The binder, a nanobody, covered a patch of the UPF0235 protein ENQ84_09470 from Chloroflexota where several strands met a helix. Hydrophobic side chains lined much of this surface, and an acidic loop lay alongside them.

Target sequence: MTRHNVTLRDGRRGSALFVFVTPRSKRTEIVGLREDDTLHIRLAAPPIAGKANRELIRFLAEFLAVPPSQIEIVAGASGRKKLVSILGLDPDNVQEKLTQLRASSSQHP

Starting nanobody: QVQLVETGGGLVQPGGSLRLSCTASGFSFALFAVTWYRQAPGKQRELVAVIRGILRSINYTDSVRGRFTISRDNTKNMVYLQMNSLKPEDTAVYYCNVANTDSWGQGTQVTVSS

Folding the sequences together gives this model.
């Protein structure tokens, strides 16, 4: 096993995240991390899979500073818990962004 | 899509050691919480250890604390359970799981027998 294929295409490296979504929110925002490292996101979108999924991808692309084309919902497209692939973004970079968010949100709630 | 494979089980004497391995193909699980569970015959599956990917925290059930060590190597996409000072009550099928998934492997049998 000389090579690990982490990407969905082209052998390029990437990251994967579990996300739990709450649709029908006033704002799209990260609520927090669950104890199992599932990222909880509120979505300003109706609970219609196509619309909710597009808003999730738009938000994650903006938050992670990658093109939306590098983000794919690879499992759970019709459910609340989703497995998301981020092509071309190292897991350490994703972890760093999430850690920065946690630090700034740890002020008074 | 996340498909986990457990290896490293076997027959060992009390006081012995084993190292279990857990890997996934197709995706990096570097950002996932990975949990080892075990199930002895006739008993419910119980949590053994968890290692979080984003928060990086580690927790153990009390009966294994100090004897078992969970670790991960993200460059190899591996999670390990080093089991030392094994006891007959550790006999079980051991499963790794990415938290909140239905992606269970076949597990790996650990048998501690005098």
């Amino acid at each position: 096993m000389t090579r690990h294929n982490v990407t969905l295409r082209d052998g390029r490296r990437g990251s994967a995240l579990f996300v739990f979504v709450t649709p029908r929110s006033k704002r799209t925002e990260i609520v927090g991390l669950r104890e199992d490292d599932t990222l909880h996101i509120r979505l300003a979108a109706p609970p219609i899979a196509g619309k909710a999924n597009r808003e999730l991808i738009r938000f994650l692309a903006e938050f992670l500073a990658v093109p939306p084309s590098q983000i794919e919902i690879v499992a759970g497209a019709s459910g609340r818990k989703k497995l998301v692939s981020i092509l071309g973004l190292d897991p350490d970079n994703v972890q760093e962004k999430l850690t920065q968010l946690r630090a700034s949100s740890s002020q008074h709630p | 899509q996340v498909q986990l494979v457990e290896t490293g089980g076997g027959l060992v004497q009390p006081g012995g050691s084993l190292r279990l391995s857990c890997t996934a193909s197709g995706f990096s699980f570097a950002l996932f919480a990975v949990t080892w569970y075990r199930q002895a015959p006739g008993k419910q599956r119980e949590l053994v250890a968890v290692i979080r990917g984003i928060l990086r925290s580690i927790n153990y059930t009390d009966s294994v604390r100090g004897r078992f060590t969970i670790s991960r190597d993200n460059t190899k996409n591996m999670v390990y359970l080093q089991m030392n000072s094994l006891k007959p009550e550790d006999t079980a099928v051991y499963y790794c799981n990415v938290a909140n998934t239905d992606s269970w492997g076949q597990g790996t049998q650990v048998t501690v027998s005098s």

All structures and binding outcomes described here were computed, not measured. Residues are numbered sequentially along each chain, without an antibody numbering scheme. Each trial changed the incumbent, the best binder so far, and its changes were carried forward only if they improved on it.

Trial 1 changed leucine 31 to methionine in the binder's first antigen-binding loop, CDR1. The leucine had nestled among target Leu17, Pro91, Val94 and Gln95. When methionine was introduced, predicted binding declined sharply. No reliable bound arrangement emerged, but a longer, more flexible chain may have suited this hydrophobic site less well than leucine.

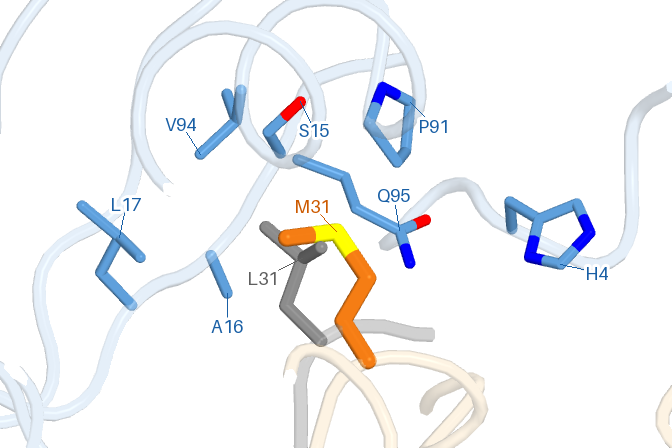
Leucine 31 to methionine beside target Leu17, Pro91, Val94 and Gln95, with the old side chain gray, the new one orange and target residues blue. Each close-up shows one of several predicted models, with close polar atoms joined by dashes; the description keeps to bonds found in a majority of the models.

Trial 2 changed phenylalanine 27 to valine in CDR1 and leucine 55 to arginine in CDR2. The phenylalanine had rested on target Ala16, and the leucine on target Leu33 and Arg102. Carrying both changes, the binder was predicted to bind better, and it became the incumbent. Arg55 still lay against target Leu33 and added hydrogen bonds to the backbone of Leu33 and Arg34, while its own backbone bonded to Asp37. These bonds plausibly outweighed the nearby like charge of target Arg102, although neither change was tested alone. Val27 only grazed target Ala16, binder Arg52 lost its packing against target Glu35, and binder Asn100 lost its hydrogen bond to target Asp36.

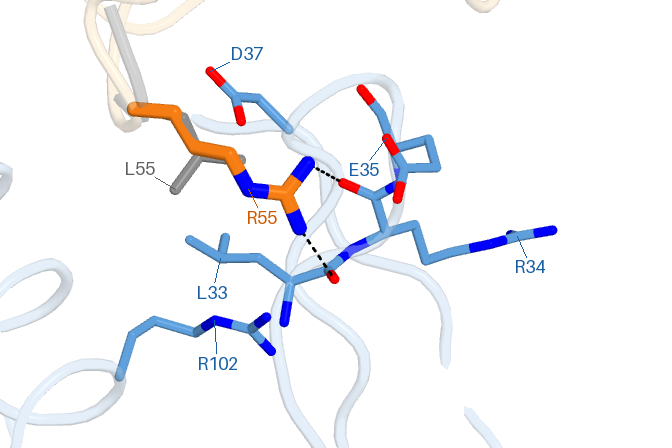
Leucine 55 to arginine, with target Leu33, Arg34, Glu35, Asp37 and Arg102.

Trial 3 changed serine 28 to threonine and arginine 56 to proline. The serine had brushed target Gly14, Ala16 and Pro91, while the arginine had formed a salt bridge with target Asp92 and a hydrogen bond with Gln95. Introducing the pair gave a large decline in computed binding. The binder could not be placed with confidence. Proline may have distorted CDR2, though its effect was not separable from that of threonine.

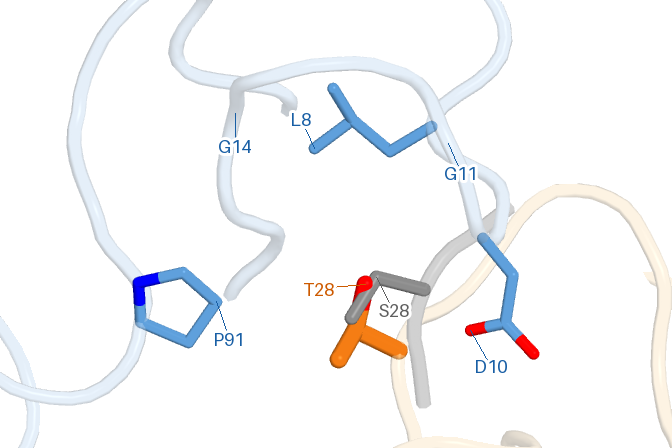
Serine 28 to threonine, near target Gly11, Gly14 and Pro91.

Trial 4 changed alanine 99 to asparagine in CDR3, where the small side chain had scarcely reached target Asp36. The predicted consequence for complex formation was a gain, and the change was kept. Asn99 leaned on target Phe18 and hydrogen-bonded to Thr38 and the backbone of Asp36, while its own backbone bonded to target Lys81. The amide probably reached polar partners that a methyl group could not engage.

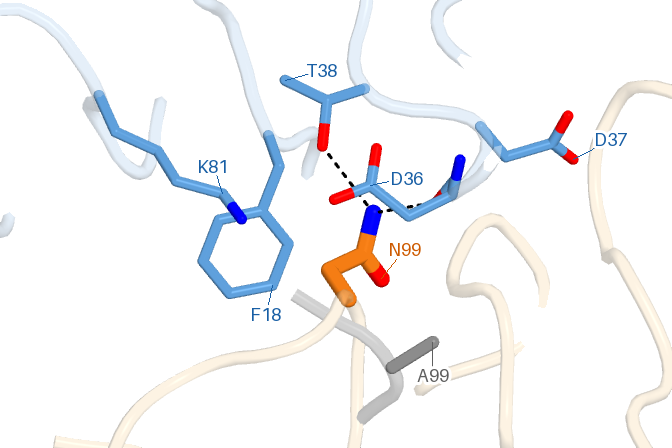
Alanine 99 to asparagine, among target Phe18, Asp36, Thr38 and Lys81.

Trial 5 changed serine 28 to asparagine, alanine 33 to histidine and asparagine 100 to tyrosine. Ala33 had sat against target Asp36, Ser28 had skimmed target Ala16 and Pro91, and Asn100 had lightly touched target Asp36 and Lys81. When these entered the incumbent, modelled binding fell steeply. There was no dependable pose to inspect, but two new rings near the acidic loop might have crowded it.

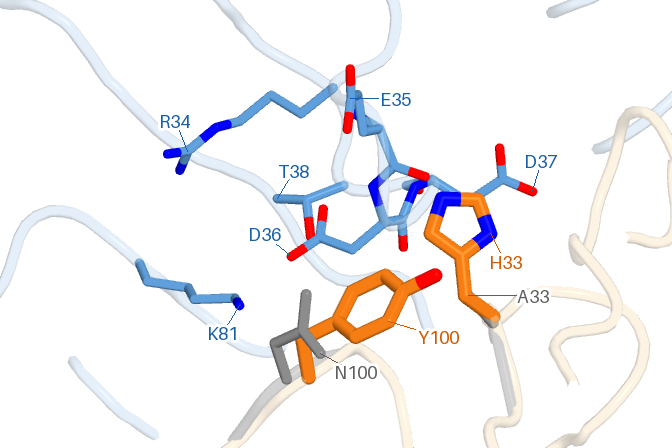
Asparagine 100 to tyrosine and alanine 33 to histidine, with target Glu35, Asp36, Asp37 and Lys81.

Trial 6 changed alanine 33 to serine, arginine 52 to lysine and asparagine 100 to threonine. Ala33 had packed against target Asp36, which Asn100 only brushed, and Arg52 had bonded to the backbone of target Glu35 while resting on Asp37. With all three, the binder was expected to bind better, and it took over as incumbent. Ser33 hydrogen-bonded to the backbone of target Asp36, and Thr100 also bonded to that residue. Lys52 preserved the arginine's contacts, though binder Gly53 lost a backbone bond to target Asp37. Small hydroxyl groups seemed to suit the acidic loop, but the credit belonged to the set.

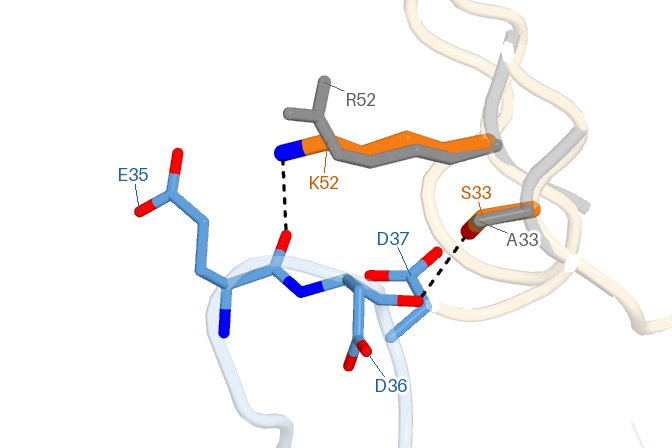
Arginine 52 to lysine and alanine 33 to serine, beside target Glu35, Asp36 and Asp37.

Trial 7 changed arginine 56 to lysine. The arginine had paired with target Asp92 and lain against Gln95. Introducing lysine produced essentially no shift in predicted binding, so arginine stayed. Lys56 made only glancing contact with target Asp37 and Gln95, suggesting that the lost salt bridge had contributed little.

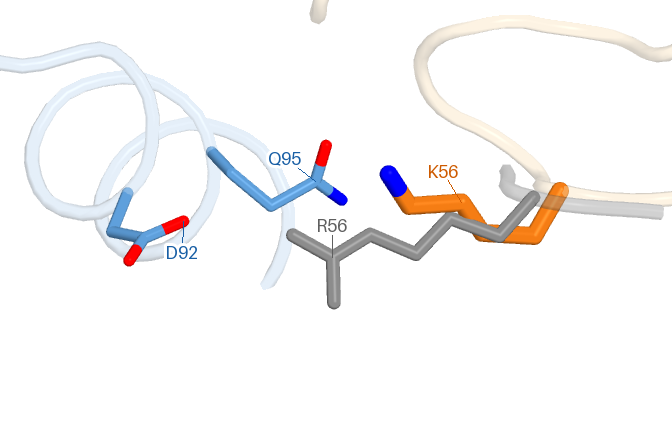
Arginine 56 to lysine, with target Asp92 and Gln95.

Trial 8 changed phenylalanine 32 to methionine and asparagine 99 to histidine. The phenylalanine had covered target Ala16, Phe18 and Leu83, and the asparagine had touched Phe18 and bonded to Asp36, Thr38 and Lys81. The computed consequence for binding was a loss. Met32 no longer reached target Leu83, and His99 merely rested on target Asp36. Binder Thr100 and Thr101 also lost their respective holds on target Asp36 and Phe18. New packing by binder Val2, Val27 and Ser28 apparently did not compensate.

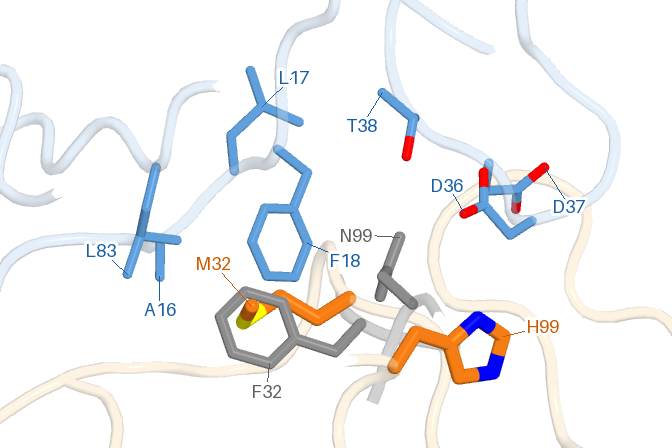
Asparagine 99 to histidine and phenylalanine 32 to methionine, with target Ala16, Phe18, Asp36, Thr38 and Leu83.

Trial 9 changed glycine 26 to histidine, serine 28 to tyrosine and leucine 31 to tyrosine. The first two had only skirted the target, near Leu8 and Pro91 respectively, whereas the leucine had sat between target Leu17 and the helix. Carrying these changes, the binder was predicted to bind far worse than the incumbent. Yet His26 touched target Val6, Tyr28 touched target Pro91, and Tyr31 kept the leucine's partners while adding hydrogen bonds to the helix backbone. Binder Lys52 gained a salt bridge to target Glu35, although binder Ala30 came off Pro91. The contacts did not explain so large a drop.

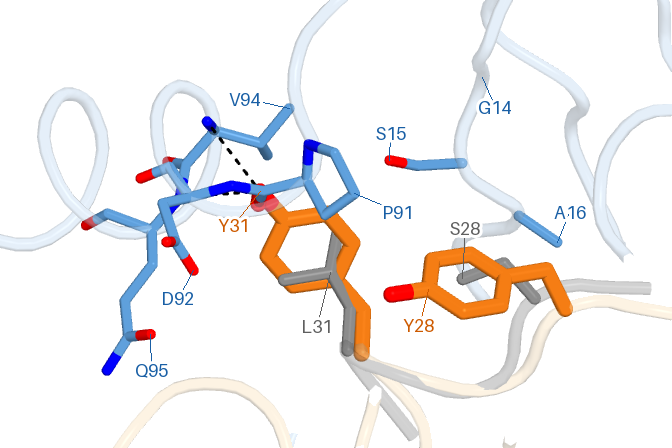
Leucine 31 to tyrosine and serine 28 to tyrosine, near target Ser15, Pro91, Asp92, Val94 and Gln95.

Trial 10 changed leucine 31 to tyrosine and threonine 101 to valine. The leucine had occupied its site beside the target helix, and the threonine, in CDR3, had rested on target Phe18. Introducing both gave a steep decline in modelled binding. No trustworthy pose resulted. Tyr31 was a suspect because of its bulk, but it was never tried alone.

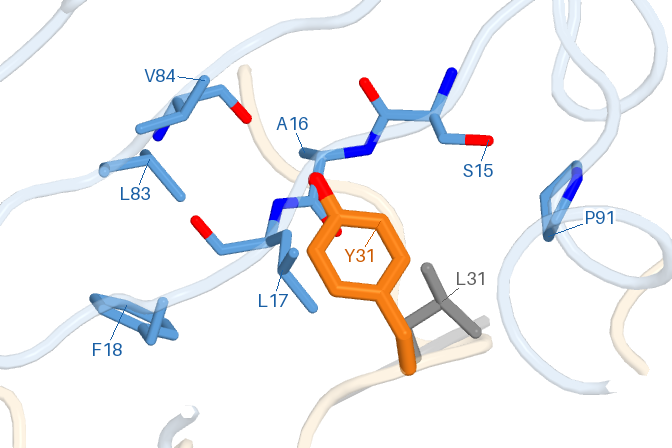
Leucine 31 to tyrosine, with target Ala16, Leu17, Phe18 and Pro91.

Trial 11 changed phenylalanine 32 to tyrosine and valine 98 to isoleucine. Both old residues had pressed on target Phe18, and the phenylalanine also on Ala16 and Leu83. For complex formation, the predicted result was a large loss. The binder's placement was uncertain, so crowding around target Phe18 by two larger side chains remained a guess.

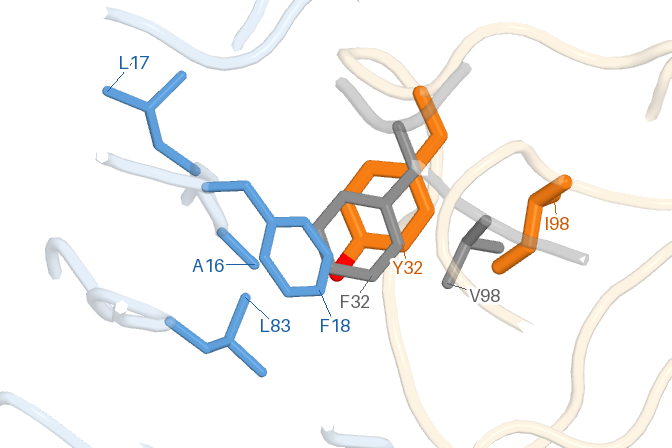
Phenylalanine 32 to tyrosine and valine 98 to isoleucine, over target Ala16, Leu17, Phe18 and Leu83.

Trial 12 changed serine 33 to methionine. The serine had hydrogen-bonded to the backbone of target Asp36. When methionine was introduced, predicted binding held about steady, and serine was retained. Met33 packed against target Asp36, binder Lys52 gained a salt bridge to target Glu35, and binder Gly53 regained its bond to target Asp37. Binder Arg55 traded a bond to the target backbone at Glu35 for one at Leu33. These gains and losses probably cancelled.

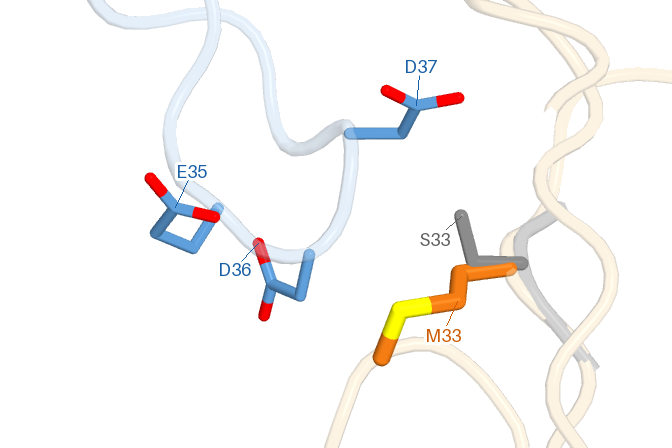
Serine 33 to methionine, beside target Glu35, Asp36 and Asp37.

Trial 13 changed serine 28 to proline, serine 33 to lysine and arginine 56 to glycine. Ser28 had made faint contacts around target Gly14, Ser33 had bonded to target Asp36, and Arg56 had engaged target Asp92 and Gln95. So altered, the binder was computed to bind much worse. With no credible pose, the cause stayed open, although proline and glycine could have disturbed the shapes of CDR1 and CDR2.

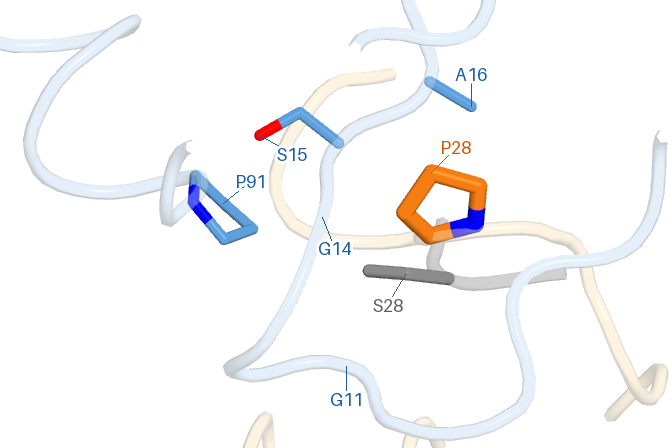
Serine 28 to proline, near target Gly11, Gly14, Ala16 and Pro91.

Trial 14 changed phenylalanine 32 to leucine, isoleucine 54 to leucine and arginine 56 to glycine. Ile54 had lain against target Leu33, Asp37 and Leu98, its backbone bonded to Asp37 and Gln95. Phe32 had spanned target Ala16, Phe18 and Leu83, and Arg56 had paired with target Asp92. Introducing the three brought a large decline in expected binding. The binder shifted, gaining contacts through Ser28 and Leu54, among others. However, Leu32 missed target Leu83, Gly56 held no stable contact, and binder residues 31 and 54 both let go of target Gln95. A looser grip on the helix may have contributed.

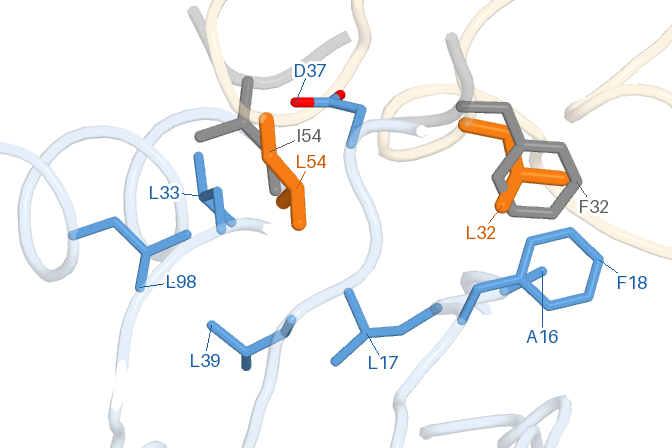
Isoleucine 54 to leucine and phenylalanine 32 to leucine, with target Leu17, Phe18, Leu33, Asp37 and Leu98.

Trial 15 changed valine 27 to leucine and phenylalanine 32 to tyrosine. The valine had just reached target Thr7, Leu8 and Ala16, and the phenylalanine had covered Ala16, Phe18 and Leu83. The modelled consequence for binding was a loss. Leu27 settled against target Leu8 and Ala16, and Tyr32 kept the old ring's partners, so the contacts offered no explanation. Placing a hydroxyl against a hydrophobic patch may have carried a cost.

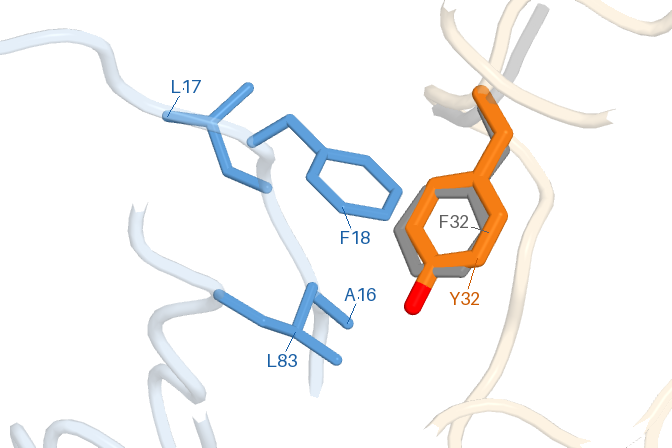
Phenylalanine 32 to tyrosine, with target Ala16, Leu17, Phe18 and Leu83.

Trial 16 changed leucine 31 to isoleucine and arginine 55 to methionine. The leucine had bridged target Leu17 and the helix. In this incumbent, the arginine had bonded to the backbone of target Arg34 and Glu35 and formed a salt bridge with Asp37. When both changes were made, predicted binding dropped heavily. No convincing complex emerged. Methionine could not have supplied those polar side-chain contacts, and isoleucine's different branching may also have fitted poorly.

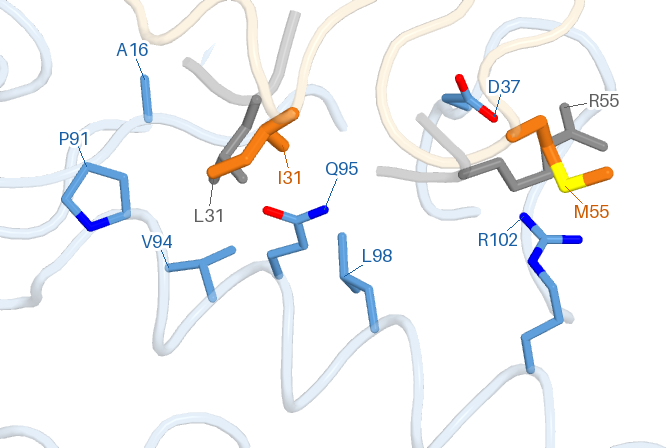
Arginine 55 to methionine and leucine 31 to isoleucine, with target Asp37, Pro91, Val94, Gln95 and Arg102.

Trial 17 changed glycine 26 to leucine and isoleucine 54 to proline. The glycine had grazed target Thr7 and Leu8, while the isoleucine had touched target Leu33 and Leu98 and bonded through its backbone to Asp37 and Gln95. Carrying the pair, the binder was expected to bind far worse. Its pose was unresolved, but proline lacks a backbone NH and might have disrupted that bonding.

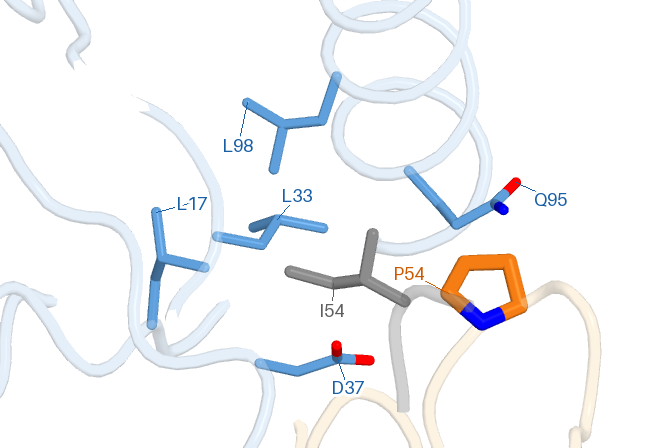
Isoleucine 54 to proline, among target Leu33, Asp37, Gln95 and Leu98.

Trial 18 changed glycine 53 to asparagine and threonine 101 to tryptophan. The glycine had lightly touched target Asp37 and Gln95, and the threonine had leaned on target Phe18. Introducing them gave a severe decline in computed binding. No reliable structure showed why, though either larger residue might have lacked room.

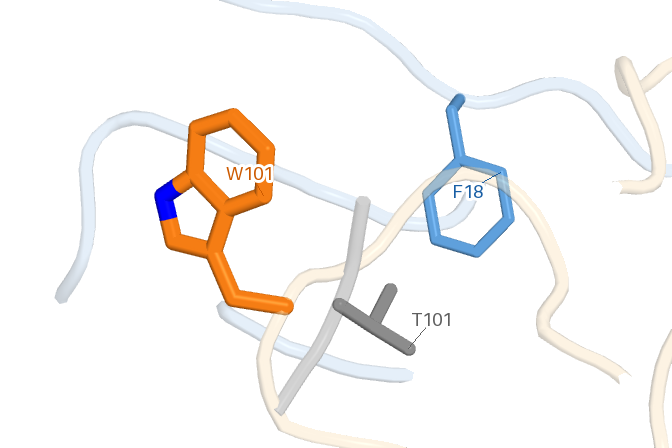
Threonine 101 to tryptophan, beside target Phe18.

Trial 19 changed isoleucine 54 to valine and arginine 56 to lysine. The isoleucine had packed against target Leu33, Asp37 and Leu98, and the arginine had engaged target Asp92 and Gln95. The predicted consequence for complex formation was no appreciable difference, and the incumbent stayed. Val54 kept the same packing partners and backbone bonds, while Lys56 only brushed target Gln95. A smaller beta-branched residue apparently sufficed, and the salt bridge again looked dispensable.

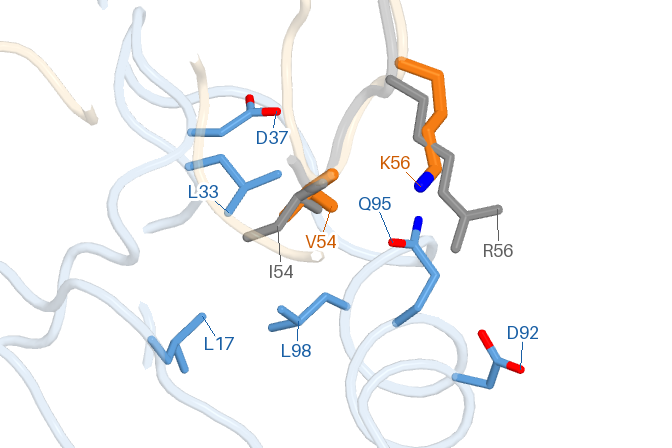
Isoleucine 54 to valine and arginine 56 to lysine, with target Leu33, Asp37, Asp92, Gln95 and Leu98.

The best design overall came from trial 6 and carried Val27, Ser33, Lys52, Arg55, Asn99 and Thr100. It was predicted to bind far better than the starting nanobody, with a confidently modelled interface.

Final sequence: QVQLVETGGGLVQPGGSLRLSCTASGVSFALFSVTWYRQAPGKQRELVAVIKGIRRSINYTDSVRGRFTISRDNTKNMVYLQMNSLKPEDTAVYYCNVNTTDSWGQGTQVTVSS

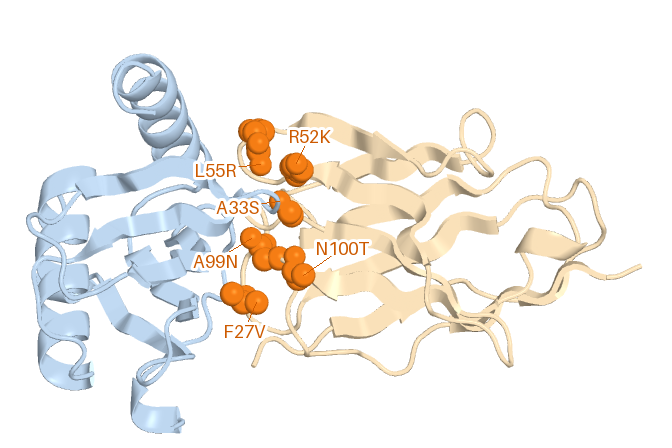
The whole final complex, with the target pale blue, the binder pale orange and the side chains that differ from the start as orange spheres.

The predictions favored a binder that kept its hydrophobic contacts and added polar ones along the target's acidic loop. The hydrophobic part called for leucine at binder position 31, between target Leu17 and the helix, phenylalanine at 32, over target Phe18 and Leu83, and isoleucine or valine at 54, against target Leu33 and Leu98. Binder Val98 and Thr101 helped cover target Phe18. At the acidic loop, asparagine at binder position 99 was the only gain shown in isolation. Arginine at 55 and small hydroxyl residues at 33 and 100 belonged to favored combinations, although methionine served about equally at 33. Position 56 accepted arginine or lysine.

The predictions disfavored methionine at binder position 31, and every combination that replaced Leu31 or Phe32. They also argued against proline in CDR1 or CDR2, glycine at 56 and aromatic rings at 99 to 101, though each of these was tried only alongside other changes.